# Editing a nanobody against a Rhabditomorpha galectin

The starting design was a 116-residue nanobody set against a galectin from Rhabditomorpha, possibly a single domain of that protein. Structures and outcomes alike were computed, with the effect of each edit inferred from how a structure prediction model rated the interface.

Target sequence: MREGAIKQHYKVNDEFDLRIRCFDDQFHIYVEHRLVAKFAHYVPMNNISHVYVNGDVMLYGVSWEGKFYSVPYAADIPGNFYSGRRLFVSGLVPKGAKQFTIDFYANAELACRIKAVFPTKKVLRTSRLNDRWGPEERLGVDQEFPFKRKQTFDLLIYCSENKFEMLVNDCPFASFDHRIPANQINKLSIEGDISLLGVHLK

Starting nanobody: EVQLVESGGGLVQAGGSLRLFCAASGFTVSDYLIAWLRQAPGKRREWVALIVSDGNIQYADSVKDRFTISRDNAKNTVSLQMNSLKPEDTAIYFCARTDSKRGMLWGQGTQVTVSS

Computed backbone of the complex, before any changes:
């Protein structure tokens, strides 16, 4: 009996990401961001009250996500987004998605906008300072668009001294030179065609 | 002019070792996230190892404990020590950095072939 590709990626002491999303008619199970299984409901969803994890695994984190994060989403960044901090955003791109944005503000100034545009497969990055849009930065011609409709993603934005470093699903894909000191960035906004599954600032 | 040039690829028997080098010009490697990626024939490009500008390192699970990324600021290079090589490590290996205008800046790649 052959095991699936997912089992072949895991060894003793390996870490992995498991996500279960509940739809009206079924569960979708994602392992390492990929849909690996669908499981029809055999009981009404309202009767499900507990999650149990058994077996030879060590739990490093369990979170209940889902509709806890409304979109548009807005939040203060306690202590501002100074060098060394990182923002972790997890989401699901819905079927038919057109675009979404992730914005960092320093008060009224838009320090950085990251805009994913699905029809053109572009990730645009820019600023708006003193009511003027800054230069727009794009993926290169060889750069694959990192988001896919109907898939989850994990976006990591690492704030360094001179730039943001950006990873999608642990794969680096872009940077953005600071156009205003990052230690002035105090707000986060997320809008558009995204089911927001988690937002964590560290 | 910004460039990344990979070297050190070649043919090696399974279980052997190779060390790849990424020489950077036109920028300082410690100011950027530098990554090694690889592409096997008929497969998508996958990341292997990365070092963030602040020195934090991450590895793909498939190479963890066998590969070691390091950065030499004096020589402006990033290297990948590959030990215990397997035939499935056969690929073109690319060095890349993040780029504010282009997303990613790639080298030309160096071929690694692991014979069984």
């Amino acid at each position: 009996m052959r095991e699936g590709a997912i089992k072949q990626h895991y060894k003793v002491n390996d870490e992995f990401d498991l996500r279960i999303r509940c739809f009206d008619d079924q569960f979708h199970i994602y392992v390492e961001h990929r849909l690996v299984a669908k499981f029809a409901h055999y009981v009404p969803m309202n009767n499900i009250s507990h999650v149990y994890v058994n077996g030879d695994v060590m739990l490093y984190g369990v979170s209940w996500e889902g509709k806890f994060y409304s979109v548009p989403y807005a939040a203060d960044i306690p202590g501002n987004f100074y060098s060394g901090r990182r923002l972790f955003v997890s989401g699901l791109v819905p079927k038919g998605a057109k675009q979404f944005t992730i914005d960092f503000y320093a008060n009224a100034e838009l320090a950085c906008r990251i805009k994913a545009v699905f029809p053109t497969k572009k990730v645009l990055r820019t600023s708006r300072l003193n009511d003027r849009w800054g230069p727009e930065e794009r993926l290169g011609v060889d750069q694959e668009f990192p988001f896919k409709r109907k898939q989850t993603f994990d976006l990591l934005i690492y704030c360094s001294e001179n730039k943001f470093e950006m990873l999608v699903n642990d794969c680096p894909f872009a940077s953005f030179d600071h156009r205003i000191p990052a230690n002035q960035i105090n707000k986060l906004s997320i809008e558009g065609d995204i089911s927001l599954l988690g937002v964590h600032l560290k | 002019e910004v460039q990344l040039v990979e070297s050190g690829g070649g043919l090696v028997q399974a279980g052997g070792s190779l060390r790849l080098f990424c020489a950077a010009s036109g920028f300082t490697v410690s100011d950027y996230l530098i990554a090694w990626l690889r592409q096997a024939p008929g497969k998508r490009r996958e990341w292997v190892a990365l070092i963030v500008s602040d020195g934090n390192i991450q590895y793909a699970d498939s190479v963890k404990d066998r590969f070691t990324i390091s950065r030499d600021n004096a020589k402006n290079t990033v290297s990948l020590q590959m030990n215990s090589l397997k035939p499935e490590d056969t690929a073109i290996y690319f060095c890349a950095r993040t780029d504010s205008k282009r997303g990613m800046l790639w080298g030309q790649g160096t071929q690694v072939t692991v014979s069984s």

Residues are numbered sequentially along each chain, not by an antibody scheme. The nanobody lay across the target's strands and neighboring loops. Its CDR1 met the target's K163, E165, L167 and P172, while CDR2 gathered around the target's Y158. CDR3 ran along the target's P172 to S175 and hydrogen-bonded through its backbone to R125, G140, Q143 and S175. In the framework, W47 rested on the target's D170 and C171, and R44 formed a salt bridge with the target's E144.

Each candidate carried one edit to the parent sequence, the best design up to that point, and was compared with it. Edits always name nanobody residues.

Candidate 1. L33Y replaced a CDR1 leucine that packed against the target's E165, L167 and P172 and made a backbone hydrogen bond to E165. It was predicted to weaken binding. No reliable pose emerged, perhaps because a long, rigid ring could not occupy a space that suited leucine.

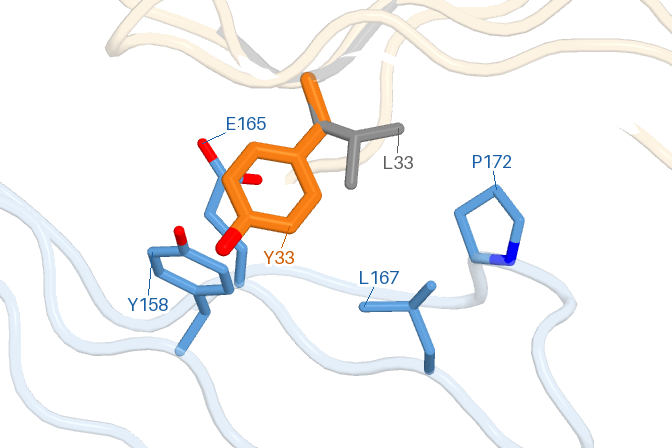
L33Y laid onto the parent's pose, with the old side chain gray, the new one orange and the target's Y158, E165, L167 and P172 blue. Here and below, any dashes link polar atoms that lie close in one sampled model; the text follows the consensus of the predictions, so the two can differ.

Candidate 2. N56T changed a CDR2 asparagine that hydrogen-bonded to the target's Y158. The modelled interface improved, and the edit entered the parent sequence. Threonine packed against Y158, the nanobody's Q58 gained a hydrogen bond to that tyrosine, and its D54 lost both bond and packing there. The benefit may have come from threonine's methyl group meeting the ring, or from the wider rearrangement.

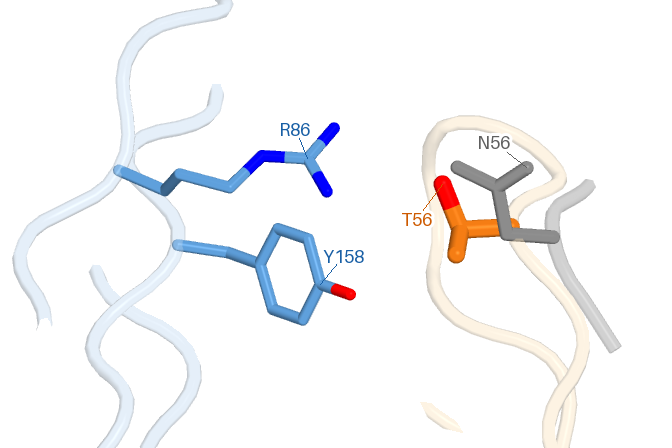
N56T with the target's R86 and Y158.

Candidate 3. G103Q added a side chain to a CDR3 glycine that lay close to the target's R125, R138 to G140, Q143 and F173 to S175, with only faint contact. The edit was predicted to be severely damaging, and the nanobody could not be placed with confidence. A glycine with so many near neighbors probably marked a spot with little spare room.

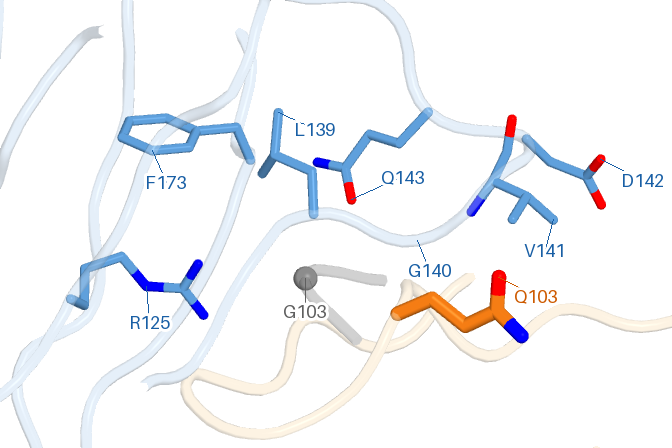
G103Q laid onto the parent's pose, with the target's R125, L139 to Q143 and F173.

Candidate 4. T98V altered a CDR3 threonine that hydrogen-bonded to the target's E165 and packed against A174. This candidate was predicted to bind far worse and had no dependable pose. Valine has nearly threonine's shape but lacks its hydroxyl, which suggested that the bond to the glutamate mattered.

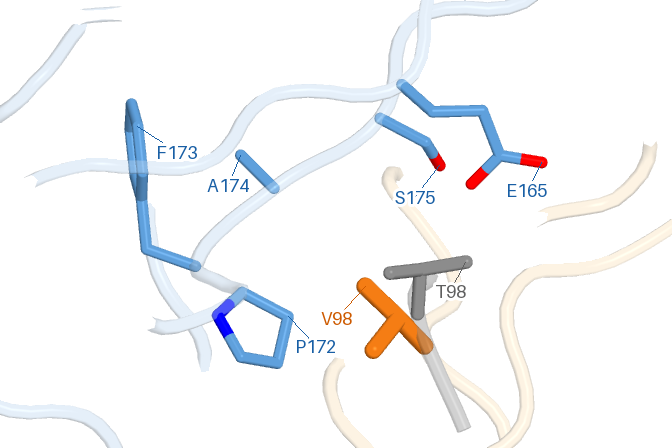
T98V with the target's E165 and P172 to S175.

Candidate 5. L33T put a small polar residue in place of the leucine lying on the target's E165, L167 and P172. The modelled interface deteriorated, and the pose was uncertain. Threonine was probably too short to cover this largely nonpolar patch, so leucine had now outperformed both a larger and a smaller residue.

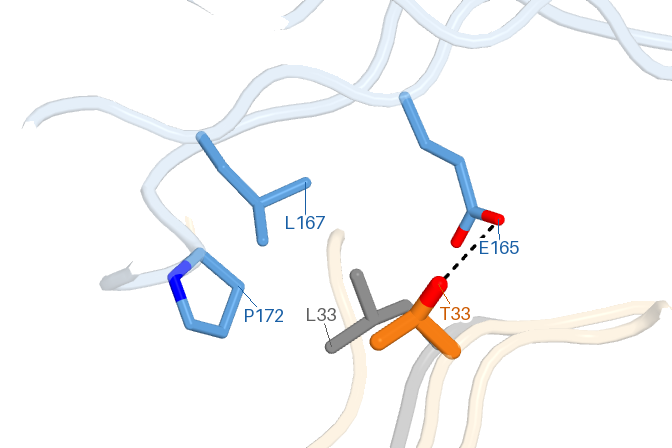
L33T with the target's E165, L167 and P172.

Candidate 6. A35P changed an alanine at the end of CDR1 that only grazed the target's P172. It was predicted to destabilize the complex greatly, and no convincing pose was found. So faint a contact could not explain this. Proline lacks a backbone NH and may have disturbed the nanobody's own strand.

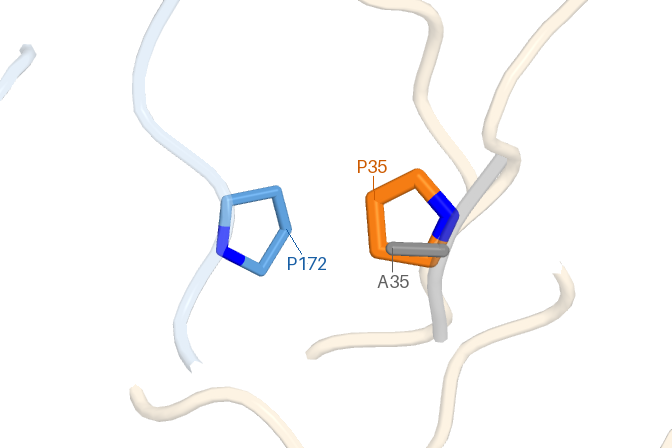
A35P with the target's P172.

Candidate 7. T98N offered an amide in place of the threonine that bonded to the target's E165 and touched A174. Predicted binding weakened sharply, leaving no trustworthy pose. Asparagine can donate hydrogen bonds, but with a different reach and shape. Taken with valine, this implied that the site needed both threonine's hydroxyl and its compact form.

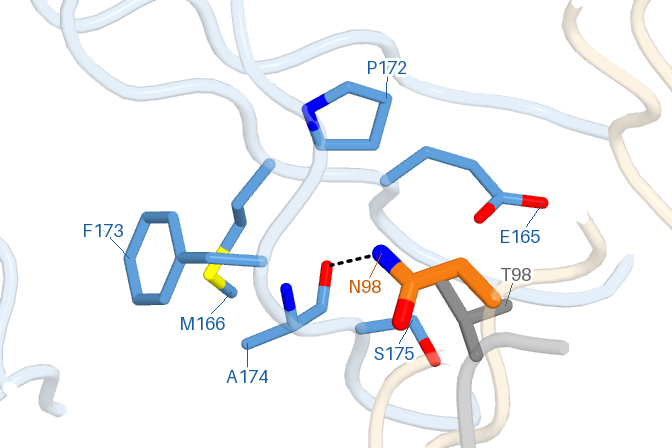
T98N with the target's E165, M166 and P172 to S175.

Candidate 8. V52P replaced a CDR2 valine packed against the target's Y158. The candidate was predicted to bind worse, and its placement was unreliable. Proline is also nonpolar, so the likelier problem was its constraint on the backbone leading into the loop.

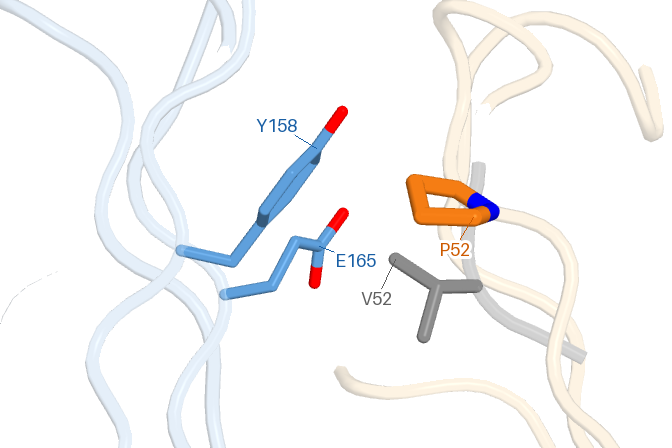
V52P with the target's Y158 and E165.

Candidate 9. S100V changed a CDR3 serine that touched the target's F176 and hydrogen-bonded through its backbone to R125 and S175. The edit was predicted to be damaging. Valine kept those bonds and packed against the target's E137 and S175 to D177, while the nanobody's D99 gained a backbone bond to S175. The added contacts did not account for the outcome, though a branched side chain may have fitted poorly between two acidic residues.

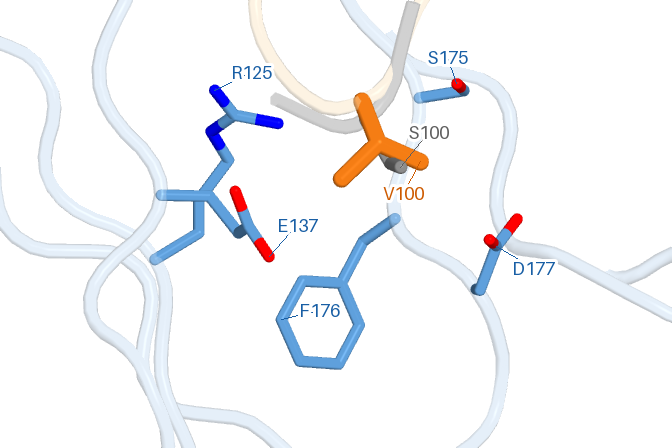
S100V with the target's R125, E137 and S175 to D177.

Candidate 10. D99M replaced a CDR3 aspartate that lightly brushed the target's R125, A174 and S175. The modelled complex was destabilized. Methionine only skimmed R125 and S175, so the contacts gave no clear reason. Aspartate may have helped shape the loop or complemented the arginine's charge.

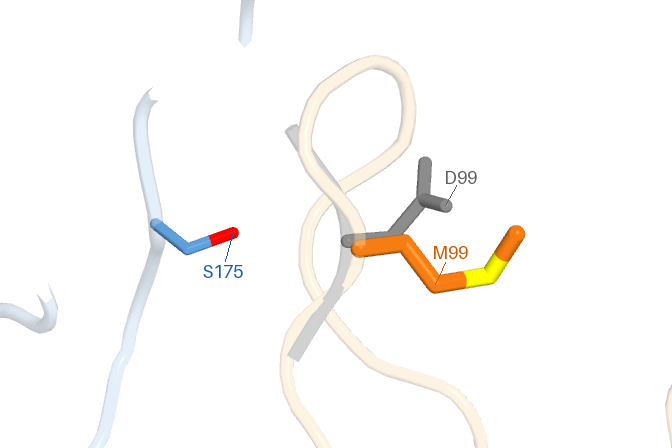
D99M with the target's S175.

Candidate 11. M104W enlarged a CDR3 methionine that packed against the target's Q143, P172 and F173 and made a backbone hydrogen bond to Q143. The modelled interface deteriorated badly, and no pose could be trusted. A flexible methionine can mold itself to a recess that a rigid indole probably could not enter.

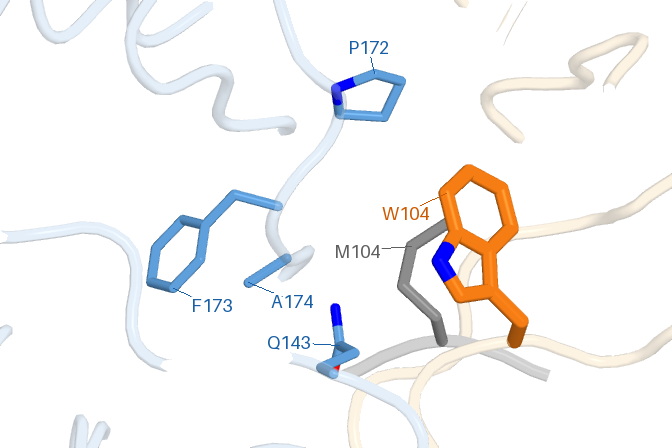
M104W with the target's Q143 and P172 to A174.

Candidate 12. Q58K placed a positive charge on the CDR2 residue that had been hydrogen-bonding to the target's Y158. It was predicted to strengthen binding greatly, and the parent sequence became N56T+Q58K. Lysine formed a salt bridge with the target's D170, and the nanobody's D99 gained a backbone-to-backbone bond with the target's S175. Pairing with the exposed aspartate was the likeliest source of the gain.

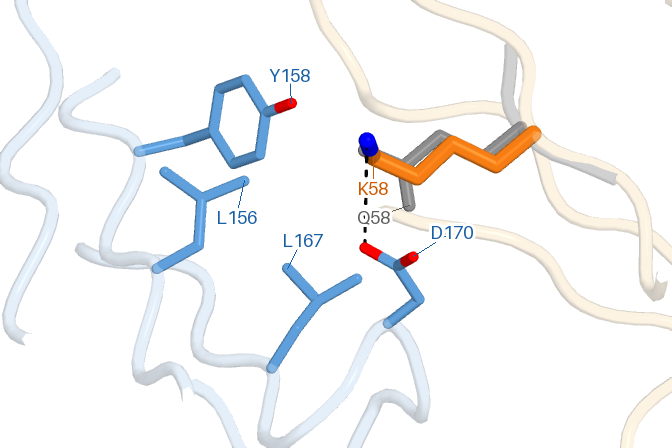
Q58K with the target's L156, Y158, L167 and D170.

Candidate 13. Y32W exchanged aromatic rings at a CDR1 position resting on the target's K163. The edit was predicted to be tolerated, with essentially no change, and was not kept. Tryptophan lay against the same lysine, and the nanobody's D99 gained a further hydrogen bond to the target's S175. Either ring apparently served as a surface for the lysine's long side chain.

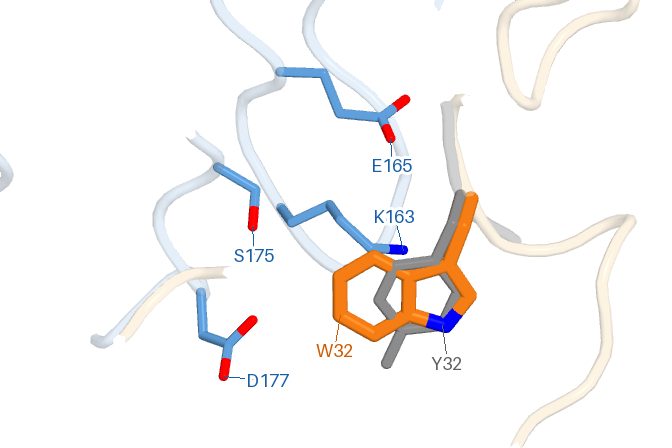
Y32W with the target's K163, E165, S175 and D177.

Candidate 14. G103S put a small side chain on the glycine lying near the target's R125, R138 to G140, Q143 and F173 to S175. This candidate was predicted to bind much worse, with no reliable pose. Since serine fared like glutamine, the position seemed to need either the absence of a side chain or a backbone conformation that glycine adopts most easily.

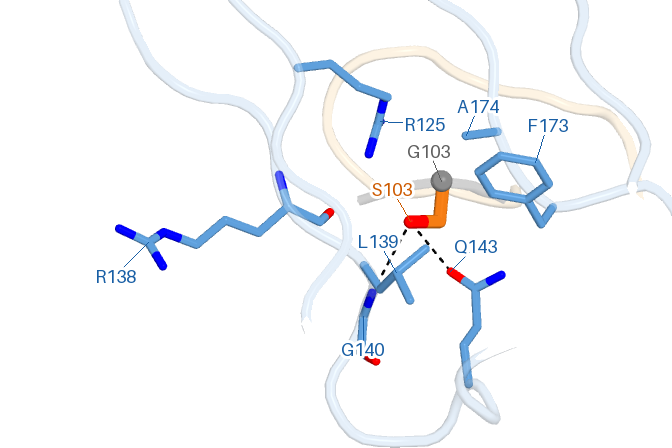
G103S with the target's R125, R138 to G140, Q143, F173 and A174.

Candidate 15. L33Y was tried again in the updated parent sequence, where the leucine still met the target's E165, L167 and P172. It was predicted to be highly damaging. The nanobody shifted, the tyrosine found no consistent partner, and the nanobody's V52 lost its packing on the target's Y158. The CDR2 edits evidently could not compensate for a poor fit here.

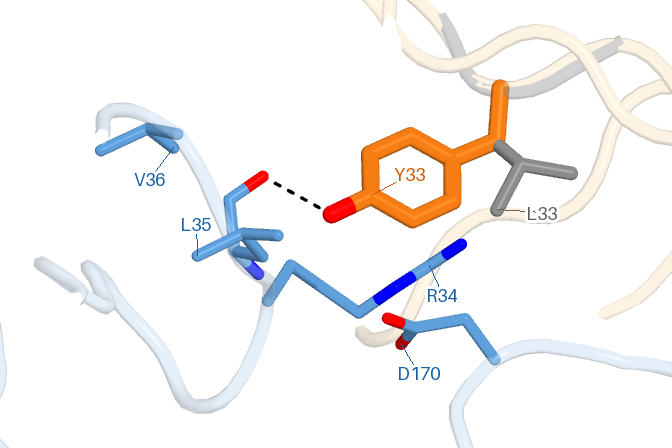
L33Y with the parent laid onto the candidate's pose, showing the target's R34, L35, V36 and D170.

Candidate 16. V52M lengthened the CDR2 side chain that lay against the target's Y158. The edit was predicted to be advantageous and joined the parent sequence. Methionine kept that contact, and the nanobody's D54 again packed on Y158. Its R44 also gained packing on the target's E144, and its D99 a hydrogen bond to S175. Methionine probably fitted the ring more closely without constraining the backbone as proline would.

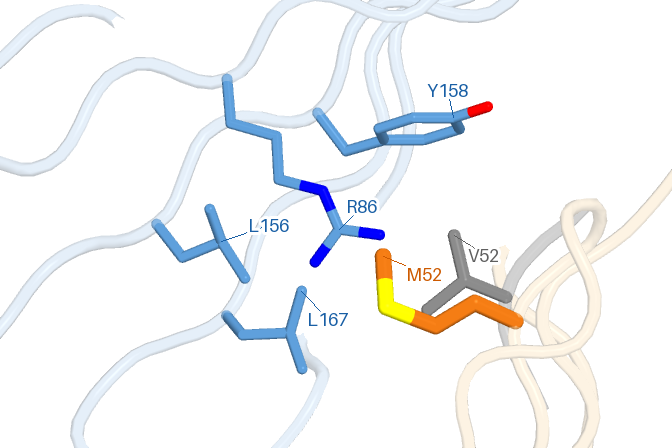
V52M with the target's R86, L156, Y158 and L167.

Candidate 17. G103Y installed an aromatic ring at the glycine bordered by the target's R125, Q143, F173 and their neighbors. Predicted binding fell steeply. Tyrosine packed against the target's V123, R125 and F173 and hydrogen-bonded to the backbone of V123. However, the nanobody's T98 lost its bond to the target's E165, which the nanobody's S53 took up, and its packing on S175. The nanobody's S100 also traded a bond to the backbone of the target's D177 for one to its side chain. Making room for the ring apparently disturbed CDR3.

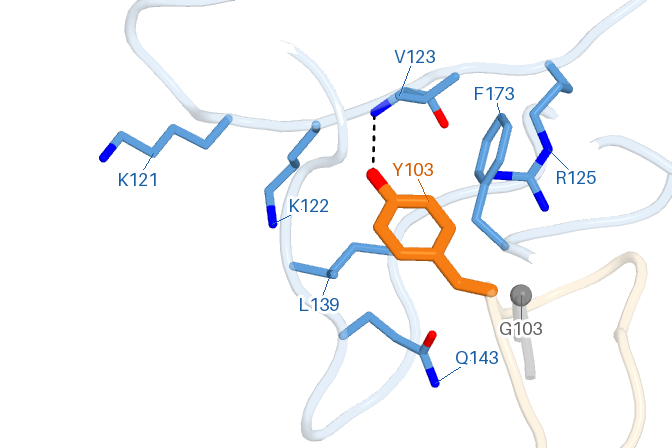
G103Y with the target's K121 to V123, R125, L139, Q143 and F173.

Candidate 18. S100T added a methyl group to the serine, which now packed against the target's F176 and D177 and bonded to the backbone of D177, as well as to R125 and S175. The edit was predicted to destabilize the complex substantially. Threonine kept the bonds to R125 and S175 and touched the target's E137, but lost the bond to D177, while the nanobody's L33 lost its packing on the target's E165. As with valine, branching next to the backbone seemed to be the difficulty.

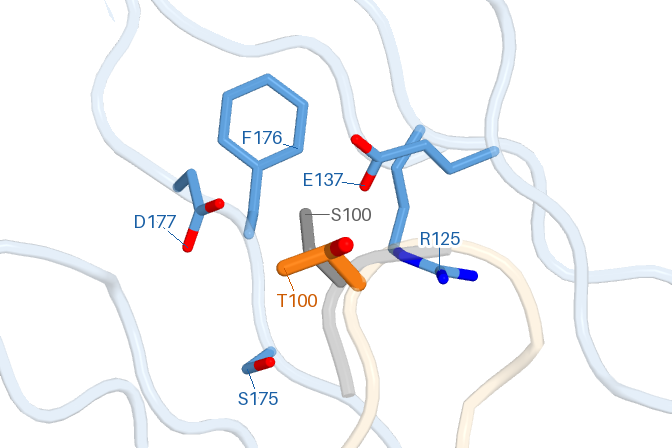
S100T with the target's R125, E137 and S175 to D177.

The best design overall was candidate 16, carrying V52M+N56T+Q58K.

Final nanobody: EVQLVESGGGLVQAGGSLRLFCAASGFTVSDYLIAWLRQAPGKRREWVALIMSDGTIKYADSVKDRFTISRDNAKNTVSLQMNSLKPEDTAIYFCARTDSKRGMLWGQGTQVTVSS

It was predicted to bind far better than the starting design, and its interface was modelled with confidence. In that model, the nanobody's T56 hydrogen-bonded to the target's R86, and its D54 formed a salt bridge with the same arginine. The framework's K64 paired with the target's E15, although the nanobody's D61 brought a like charge close to that glutamate.

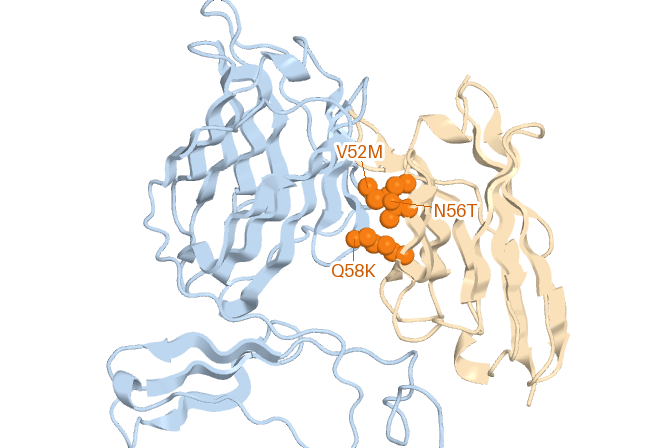
The whole final complex, with the target pale blue, the nanobody pale orange and the side chains changed by V52M+N56T+Q58K as orange spheres.

For this target, the predictions favored preserving the core of the interface. That meant leucine at nanobody position 33 over the target's L167 and P172, threonine at 98 bonded to the target's E165, and flexible methionine at 104 against the target's Q143, P172 and F173. They also favored aspartate at 99, an unbranched serine at 100 and glycine at 103, probably because these let the CDR3 backbone lie close to the target. The predicted gains all came from CDR2, chiefly a lysine at 58 opposite the target's D170, along with methionine at 52 and threonine at 56 near the target's Y158 and R86. Position 32 accepted either tyrosine or tryptophan. The predictions argued against proline at 35 or 52, bulky rings at 33 or 104, and every side chain tried at 103, even one that made new contacts.